# Designing a minibinder around an arginine of uL14

An arginine on a strand of the target is the landmark of this site. Its charged tip, long hydrocarbon stem and backbone each offer a binder a different kind of contact. The target is uL14, an archaeal protein of the large ribosomal subunit, and the binder is a 65-residue minibinder. All structures and binding effects here are computed rather than measured.

Target: MRAMSAESVRGLVLGSRMECSDNTGAKVVYIISVFGQKTVRRQIPSAGIGDLINVIVLKGKPEMMRKKFKAVIIRSVIGMRRANGTRVKFDGNACVIVDDDGVPKSTEVKGVVPKEVGERFPKVLGRAAYVI

Starting binder: SEEEIIRELQREFRKLNYIVVVDKEDDGSYYVFVLHIDEDEADYVRLDNFKDVEEYLNEVLKELQ

Predicted structure:
Amino acid sequence: MRAMSAESVRGLVLGSRMECSDNTGAKVVYIISVFGQKTVRRQIPSAGIGDLINVIVLKGKPEMMRKKFKAVIIRSVIGMRRANGTRVKFDGNACVIVDDDGVPKSTEVKGVVPKEVGERFPKVLGRAAYVI
Amino acid sequence: SEEEIIRELQREFRKLNYIVVVDKEDDGSYYVFVLHIDEDEADYVRLDNFKDVEEYLNEVLKELQ
Repeated sequence: MRAMSAESVRGLVLGSRMECSDNTGAKVVYIISVFGQKTVRRQIPSAGIGDLINVIVLKGKPEMMRKKFKAVIIRSVIGMRRANGTRVKFDGNACVIVDDDGVPKSTEVKGVVPKEVGERFPKVLGRAAYVI
Repeated sequence: SEEEIIRELQREFRKLNYIVVVDKEDDGSYYVFVLHIDEDEADYVRLDNFKDVEEYLNEVLKELQ
């Protein structure tokens, strides 16, 4: 797993719902697994900004509905702590859909994306309209 | 509660490598997704009320066991 210079708070568990903030047609997704986590008995995997996850699309265009995709979390309410000690929090939880190589399936990533996401997923940051 | 029943059913399905999502709509209806972990696409149905959700999931669970 590529290191991030910020400390992402893992506040999103399996079963969490979030917005899909891209132009793929997916609107609401549901977390079904988190990549790179060992699941020990009686622990629920959790995820935060910059984590790669598997999701199922609950709402969106018909061609996206009920399908499983990989996604990268780009925003969360609980947020992250930057290397300079600043905490960054967002008004909602959001992700973008990516392919197996971490490249967005969309042509556009909507809203703000923290720069640290680009340390793991540079193509996601490259499609972002606003970087903070 | 509905949430407790859903969580118990989800646990039973998980033992069989299935993920179940129950998504309640504003109009009181439900979308129910059933996905085997090895598949790329869920089966889903729209049901009018929670009694139908519980009946559907119990019937599917019975068939899978």

Each variant is made from the working design, meaning the best one so far. Edits are always to the binder.

## 1. Glu39 to Ser, Glu41 to Thr

In a binder loop, Glu39 makes a backbone hydrogen bond to target Lys68. Glu41 rests against target Arg66 and Lys67, forming a salt bridge with the arginine. With both replaced, predicted binding is diminished. No reliable pose emerges. Losing the salt bridge is a plausible cause, though neither edit is isolated.

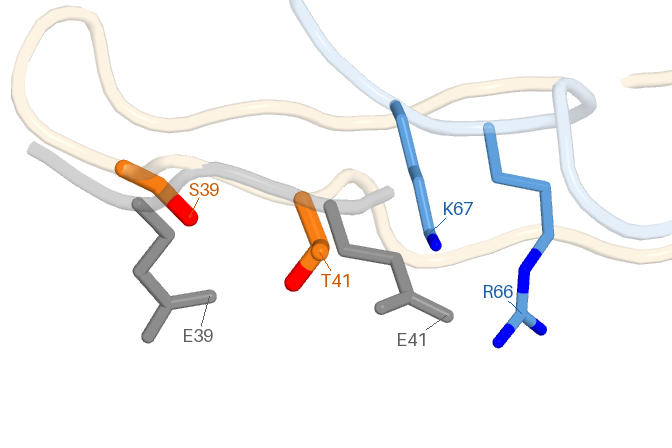
Glu39 to Ser and Glu41 to Thr near target Arg66 and Lys67, with old side chains gray, new ones orange and target residues blue. Here and below, any dashes link polar atoms that lie close in one sampled model; the discussion ignores those that don't recur across predictions.

## 2. Asp40 to Asn, Asp48 to Gly

Both sit in loops: Asp40 pairs backbone to backbone with target Lys68, while Asp48 has no lasting target contact. With these edits present, the binder's grip is expected to hold about steady. Asn40 keeps the backbone bond and Gly48 stays uninvolved, so neither charge seems essential. The edits are not carried forward.

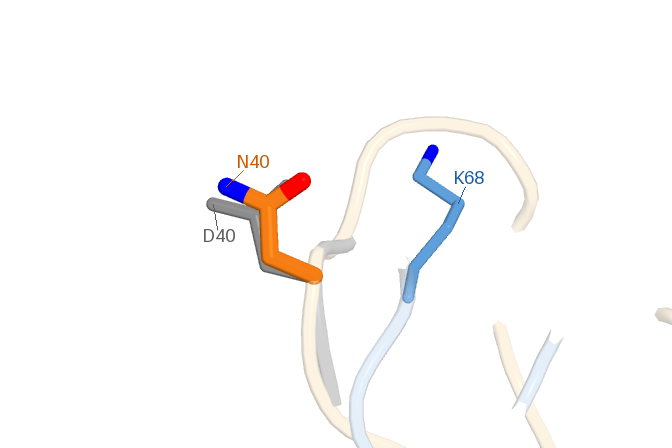
Asp40 to Asn beside target Lys68.

## 3. Leu35 to Met

Leu35, on the binder's second strand, grazes target Ile32, Ile56 and Lys68. The variant is predicted to bind worse than the working design. Met35 settles against Ile56, but binder Val21 and Glu41 lose their packing on target Leu58 and Arg66, respectively. Here those losses may outweigh the gain.

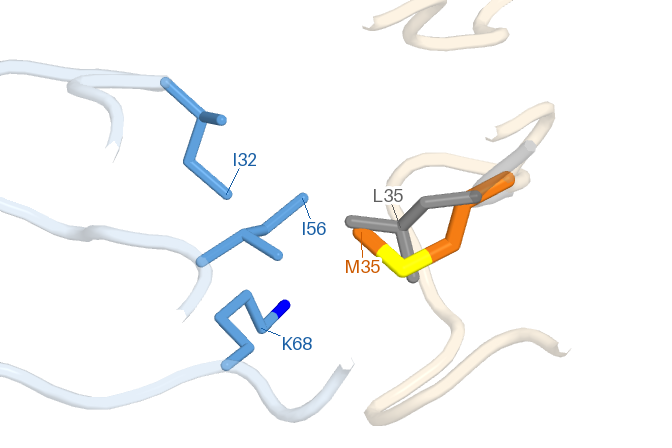
Leu35 to Met among target Ile32, Ile56 and Lys68.

## 4. Phe33 to Tyr

Phe33, on the same strand, nestles against target Ile56, Leu58 and Arg66. The variant loses predicted affinity and cannot be placed confidently. The added hydroxyl may suit this largely nonpolar patch poorly.

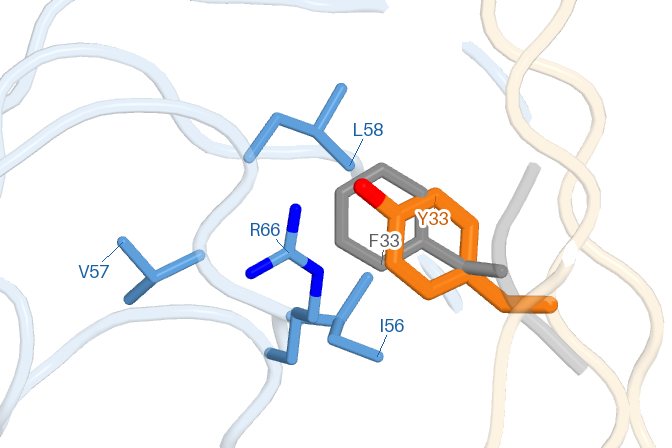
Phe33 to Tyr against target Ile56, Leu58 and Arg66.

## 5. Asp23 to Arg, Tyr44 to Ile

First-strand Asp23 forms a salt bridge with target Arg17, and third-strand Tyr44 lies against target Arg66. The modelled interaction suffers greatly, leaving the pose uncertain. Repulsion between the new arginine and Arg17 could contribute, but the edits' shares are unknown.

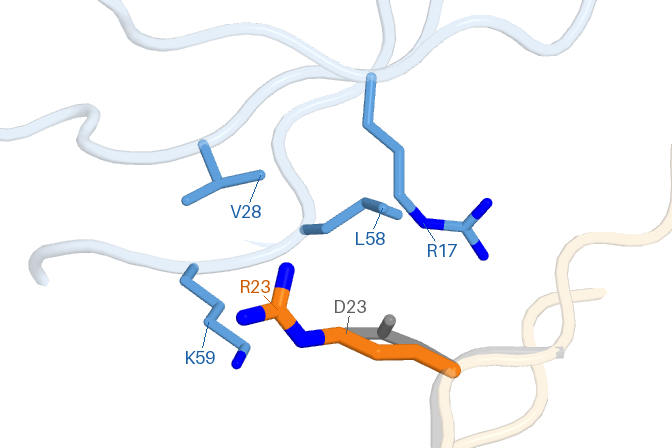
Asp23 to Arg, overlaid on the working design's pose, near target Arg17 and Lys59.

## 6. Ala42 to Lys, Tyr44 to Gln

Loop residue Ala42 pairs its backbone with that of target Arg66, which Tyr44 also touches. In this mutant, computed binding is sharply diminished. No dependable pose remains. A positive charge beside the arginine and a more polar neighbor for its stem could both be unfavorable.

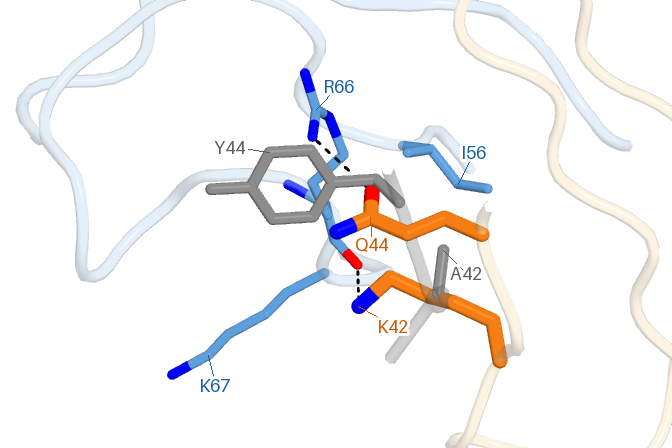
Ala42 to Lys and Tyr44 to Gln around target Arg66 and Lys67.

## 7. Phe33 to Ala, Glu41 to Asp

Phe33 and Glu41 both press against target Arg66, and the glutamate also pairs with its charge. With both shortened, the binder's hold is predicted to loosen greatly. The contacts are unresolved, but alanine probably leaves a gap, and aspartate may fall short of the arginine.

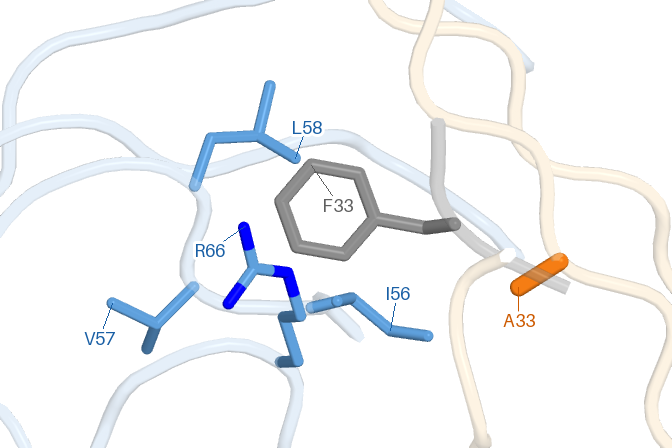
Phe33 to Ala beside target Ile56, Leu58 and Arg66.

## 8. Val21 to Trp, Asp23 to Tyr

On the first strand, Val21 fits against target Tyr30 and Leu58, while Asp23 pairs with target Arg17. The variant is modelled as a far worse binder, with no trustworthy pose. Crowding by the two large rings, loss of the salt bridge, or both may be responsible.

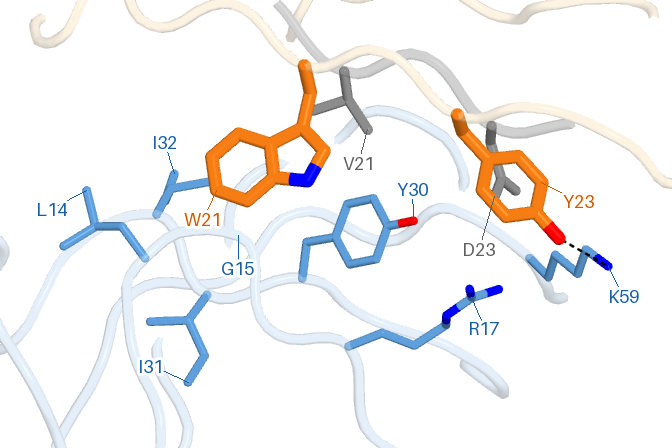
Val21 to Trp and Asp23 to Tyr near target Arg17, Tyr30 and Ile32.

## 9. Asp40 to Trp

Asp40 meets target Lys68 through its backbone. The variant loses computed affinity, and its placement is uncertain. Since asparagine is tolerated here, the loop may need a small polar residue to keep its shape.

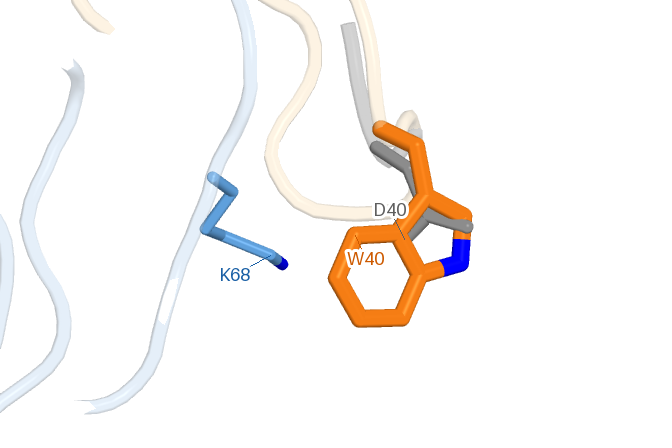
Asp40 to Trp beside target Lys68.

## 10. Asp23 to Val, Glu41 to Trp

These two acids form salt bridges with target Arg17 and Arg66, respectively. The predicted interaction suffers badly, and no clear pose is found. Neither replacement can balance an arginine's charge, which likely contributes.

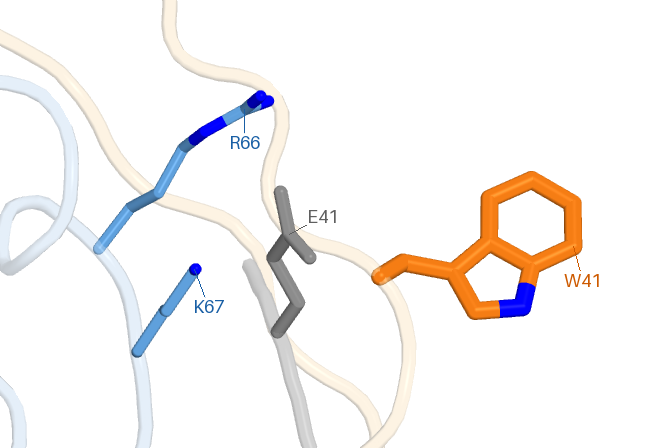
Glu41 to Trp, overlaid on the working design's pose, near target Arg66 and Lys67.

## 11. Phe33 to Leu, Tyr44 to Arg

Both original rings touch target Arg66, and Phe33 also covers target Ile56 and Leu58. With the pair replaced, predicted binding is much diminished. The geometry is unsettled, but leucine may cover too little surface, and the new arginine may repel Arg66.

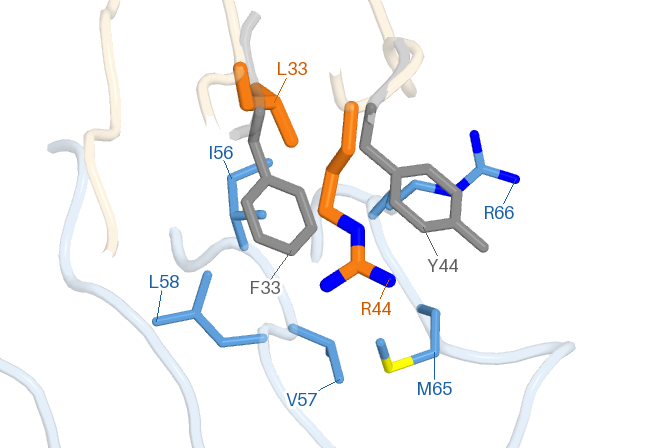
Phe33 to Leu and Tyr44 to Arg near target Leu58, Met65 and Arg66.

## 12. Phe33 to Tyr, Lys62 to Arg

Phe33 lies on the patch around target Leu58, whereas Lys62, in the binder's second helix, makes no consistent target contact. Given these edits, the hold is expected to loosen. The pose is unreliable, as with Tyr33 alone, suggesting that the helix edit offers no rescue.

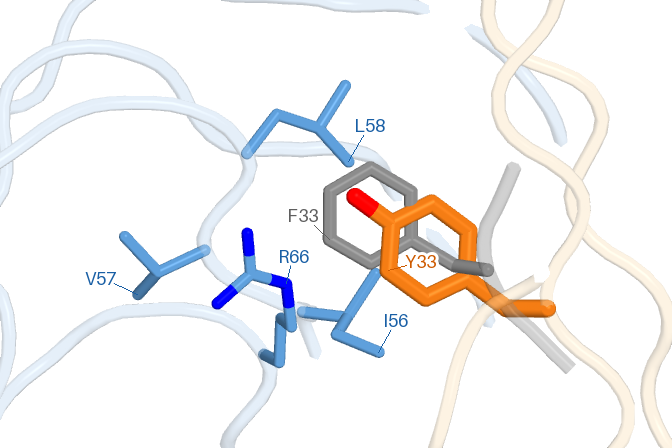
Phe33 to Tyr beside target Ile56, Leu58 and Arg66.

## 13. Tyr44 to Leu

Tyr44 lays its ring against target Arg66. The variant is predicted to be a far better binder than the working design. Leu44 still touches Arg66, and binder Ala42 gains another backbone hydrogen bond to it. A compact nonpolar side chain may let the arginine settle against the loop. The earlier isoleucine came with a charge reversal at position 23, so it does not test this idea. Leu44 joins the working design.

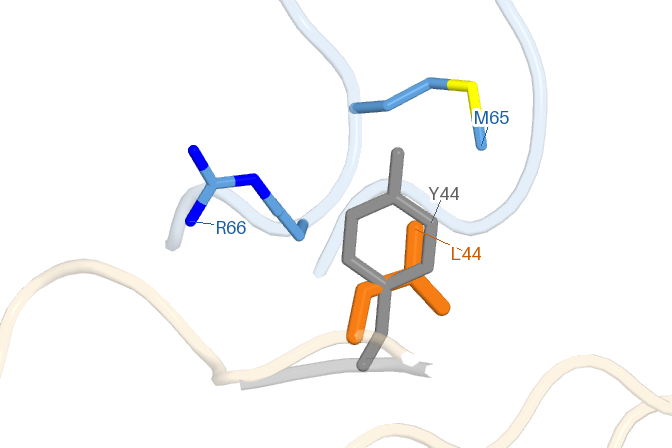
Tyr44 to Leu beside target Met65 and Arg66.

## 14. Phe33 to Tyr, Ile37 to Leu

Phe33 now contacts target Leu58 and Arg66, and loop residue Ile37 makes a backbone hydrogen bond to target Lys68. The variant shows a large loss of predicted affinity. Yet these contacts all persist, and Tyr33 adds a hydrogen bond to the Leu58 backbone. The contacts do not explain the loss, though it agrees with the other Tyr33 variants.

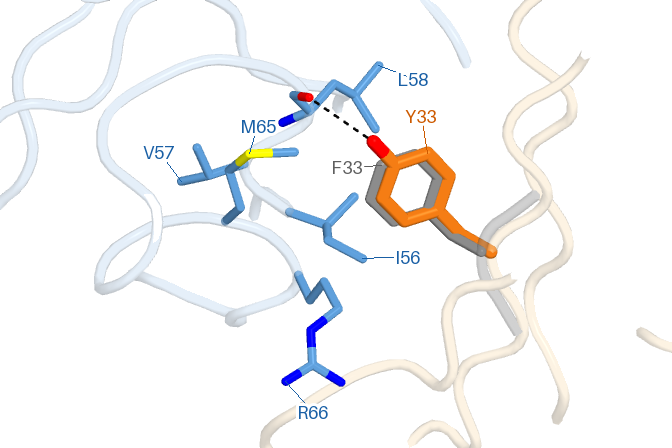
Phe33 to Tyr near target Leu58, Met65 and Arg66.

## 15. Ile19 to Ala, Glu25 to His

Along the first strand, Ile19 leans on target Ile32 and Glu25 forms a salt bridge with target Lys59. The computed interaction suffers severely, with no convincing pose. Lost nonpolar packing is one possible cause, but it cannot be separated from the histidine's effect.

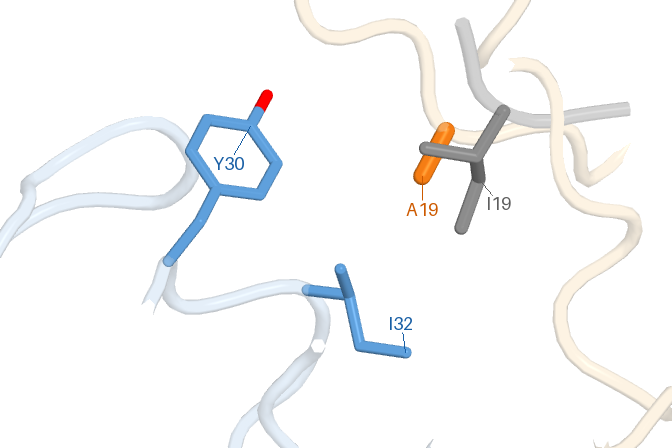
Ile19 to Ala near target Tyr30 and Ile32.

## 16. Phe33 to Glu

The Phe33 ring covers target Leu58 and part of Arg66. In this mutant, predicted binding is greatly diminished, and the pose is undetermined. An acid could in principle pair with the arginine, but this position appears to need nonpolar bulk.

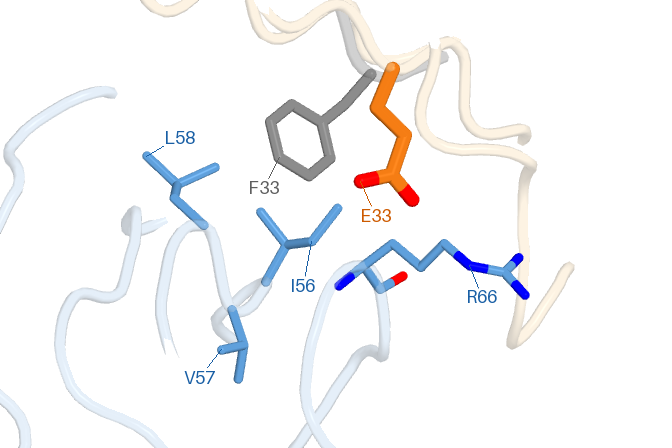
Phe33 to Glu, overlaid on the working design's pose, near target Ile56, Leu58 and Arg66.

## 17. Val20 to Glu, Glu41 to Asp

First-strand Val20 only brushes target Tyr30, while Glu41 touches target Lys67 and pairs with Arg66. With both edits, the modelled hold loosens greatly, and no firm pose results. A shorter acid may weaken the salt bridge, and losing valine may destabilize the strand.

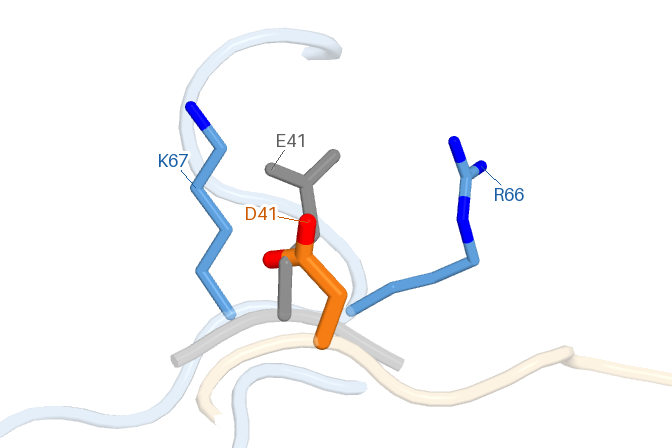
Glu41 to Asp beside target Arg66 and Lys67.

## 18. Glu25 to Gln, Leu35 to Met

Glu25 pairs with target Lys59, and Leu35 lightly touches target Ile32, Ile56 and Lys68. The predicted interaction benefits. Gln25 gives up the salt bridge, but Met35 packs against Ile56 and Lys68, and binder Tyr31 gains contact with target Met65.

Methionine alone was unfavorable in the starting design. Alongside Leu44 and Gln25, its flexible chain seems to fit without costing neighboring contacts, although neither new edit can take sole credit. Both are kept.

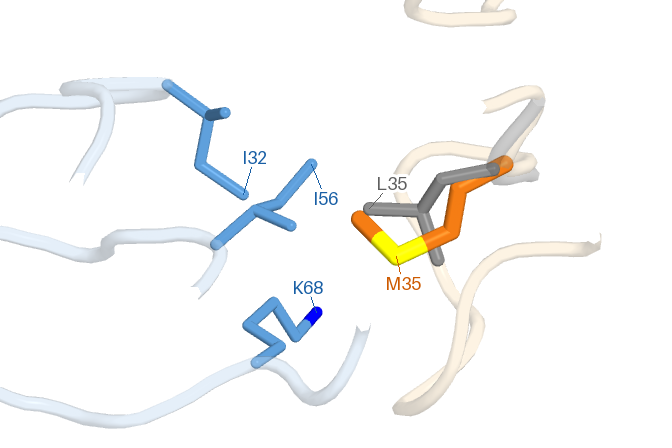
Leu35 to Met among target Ile32, Ile56 and Lys68.

## What this target wants

The best design overall combines Tyr44 to Leu, Glu25 to Gln and Leu35 to Met. It is predicted to bind far better than the start, with a confidently modelled interface.

Final binder: SEEEIIRELQREFRKLNYIVVVDKQDDGSYYVFVMHIDEDEADLVRLDNFKDVEEYLNEVLKELQ

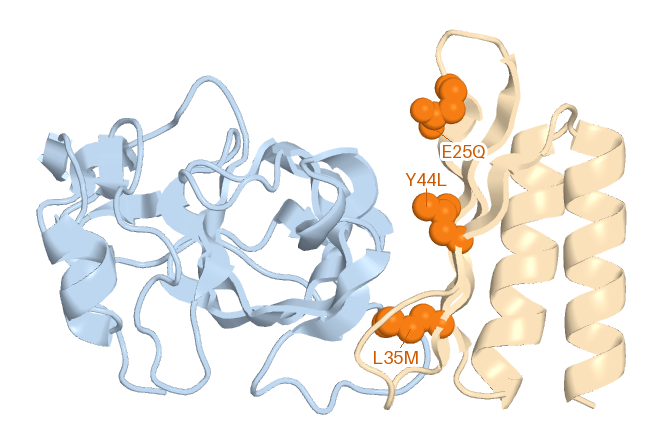
The final complex, with the target pale blue, the binder pale orange and side chains that differ from the start as orange spheres.

The predictions favor surrounding target Arg66 with phenylalanine at binder position 33, a long acid at 41 and leucine at 44. The binder loop adds backbone hydrogen bonds to target Arg66 and Lys68, and appears to prefer small residues at 40 and 42.

On the binder's strands, the favored design keeps nonpolar Ile19 and Val21 against target Ile32, Tyr30 and Leu58, and an acid at 23 facing target Arg17, although these positions were only edited in pairs. Met35 is favored in company with Gln25 and Leu44, where the salt bridge to target Lys59 is dispensable.

The predictions argue against replacing Phe33, even with tyrosine, and against tryptophan at 40. Paired edits also caution against shortening Glu41, crowding the first strand with rings, or placing positive charges beside the target's arginines.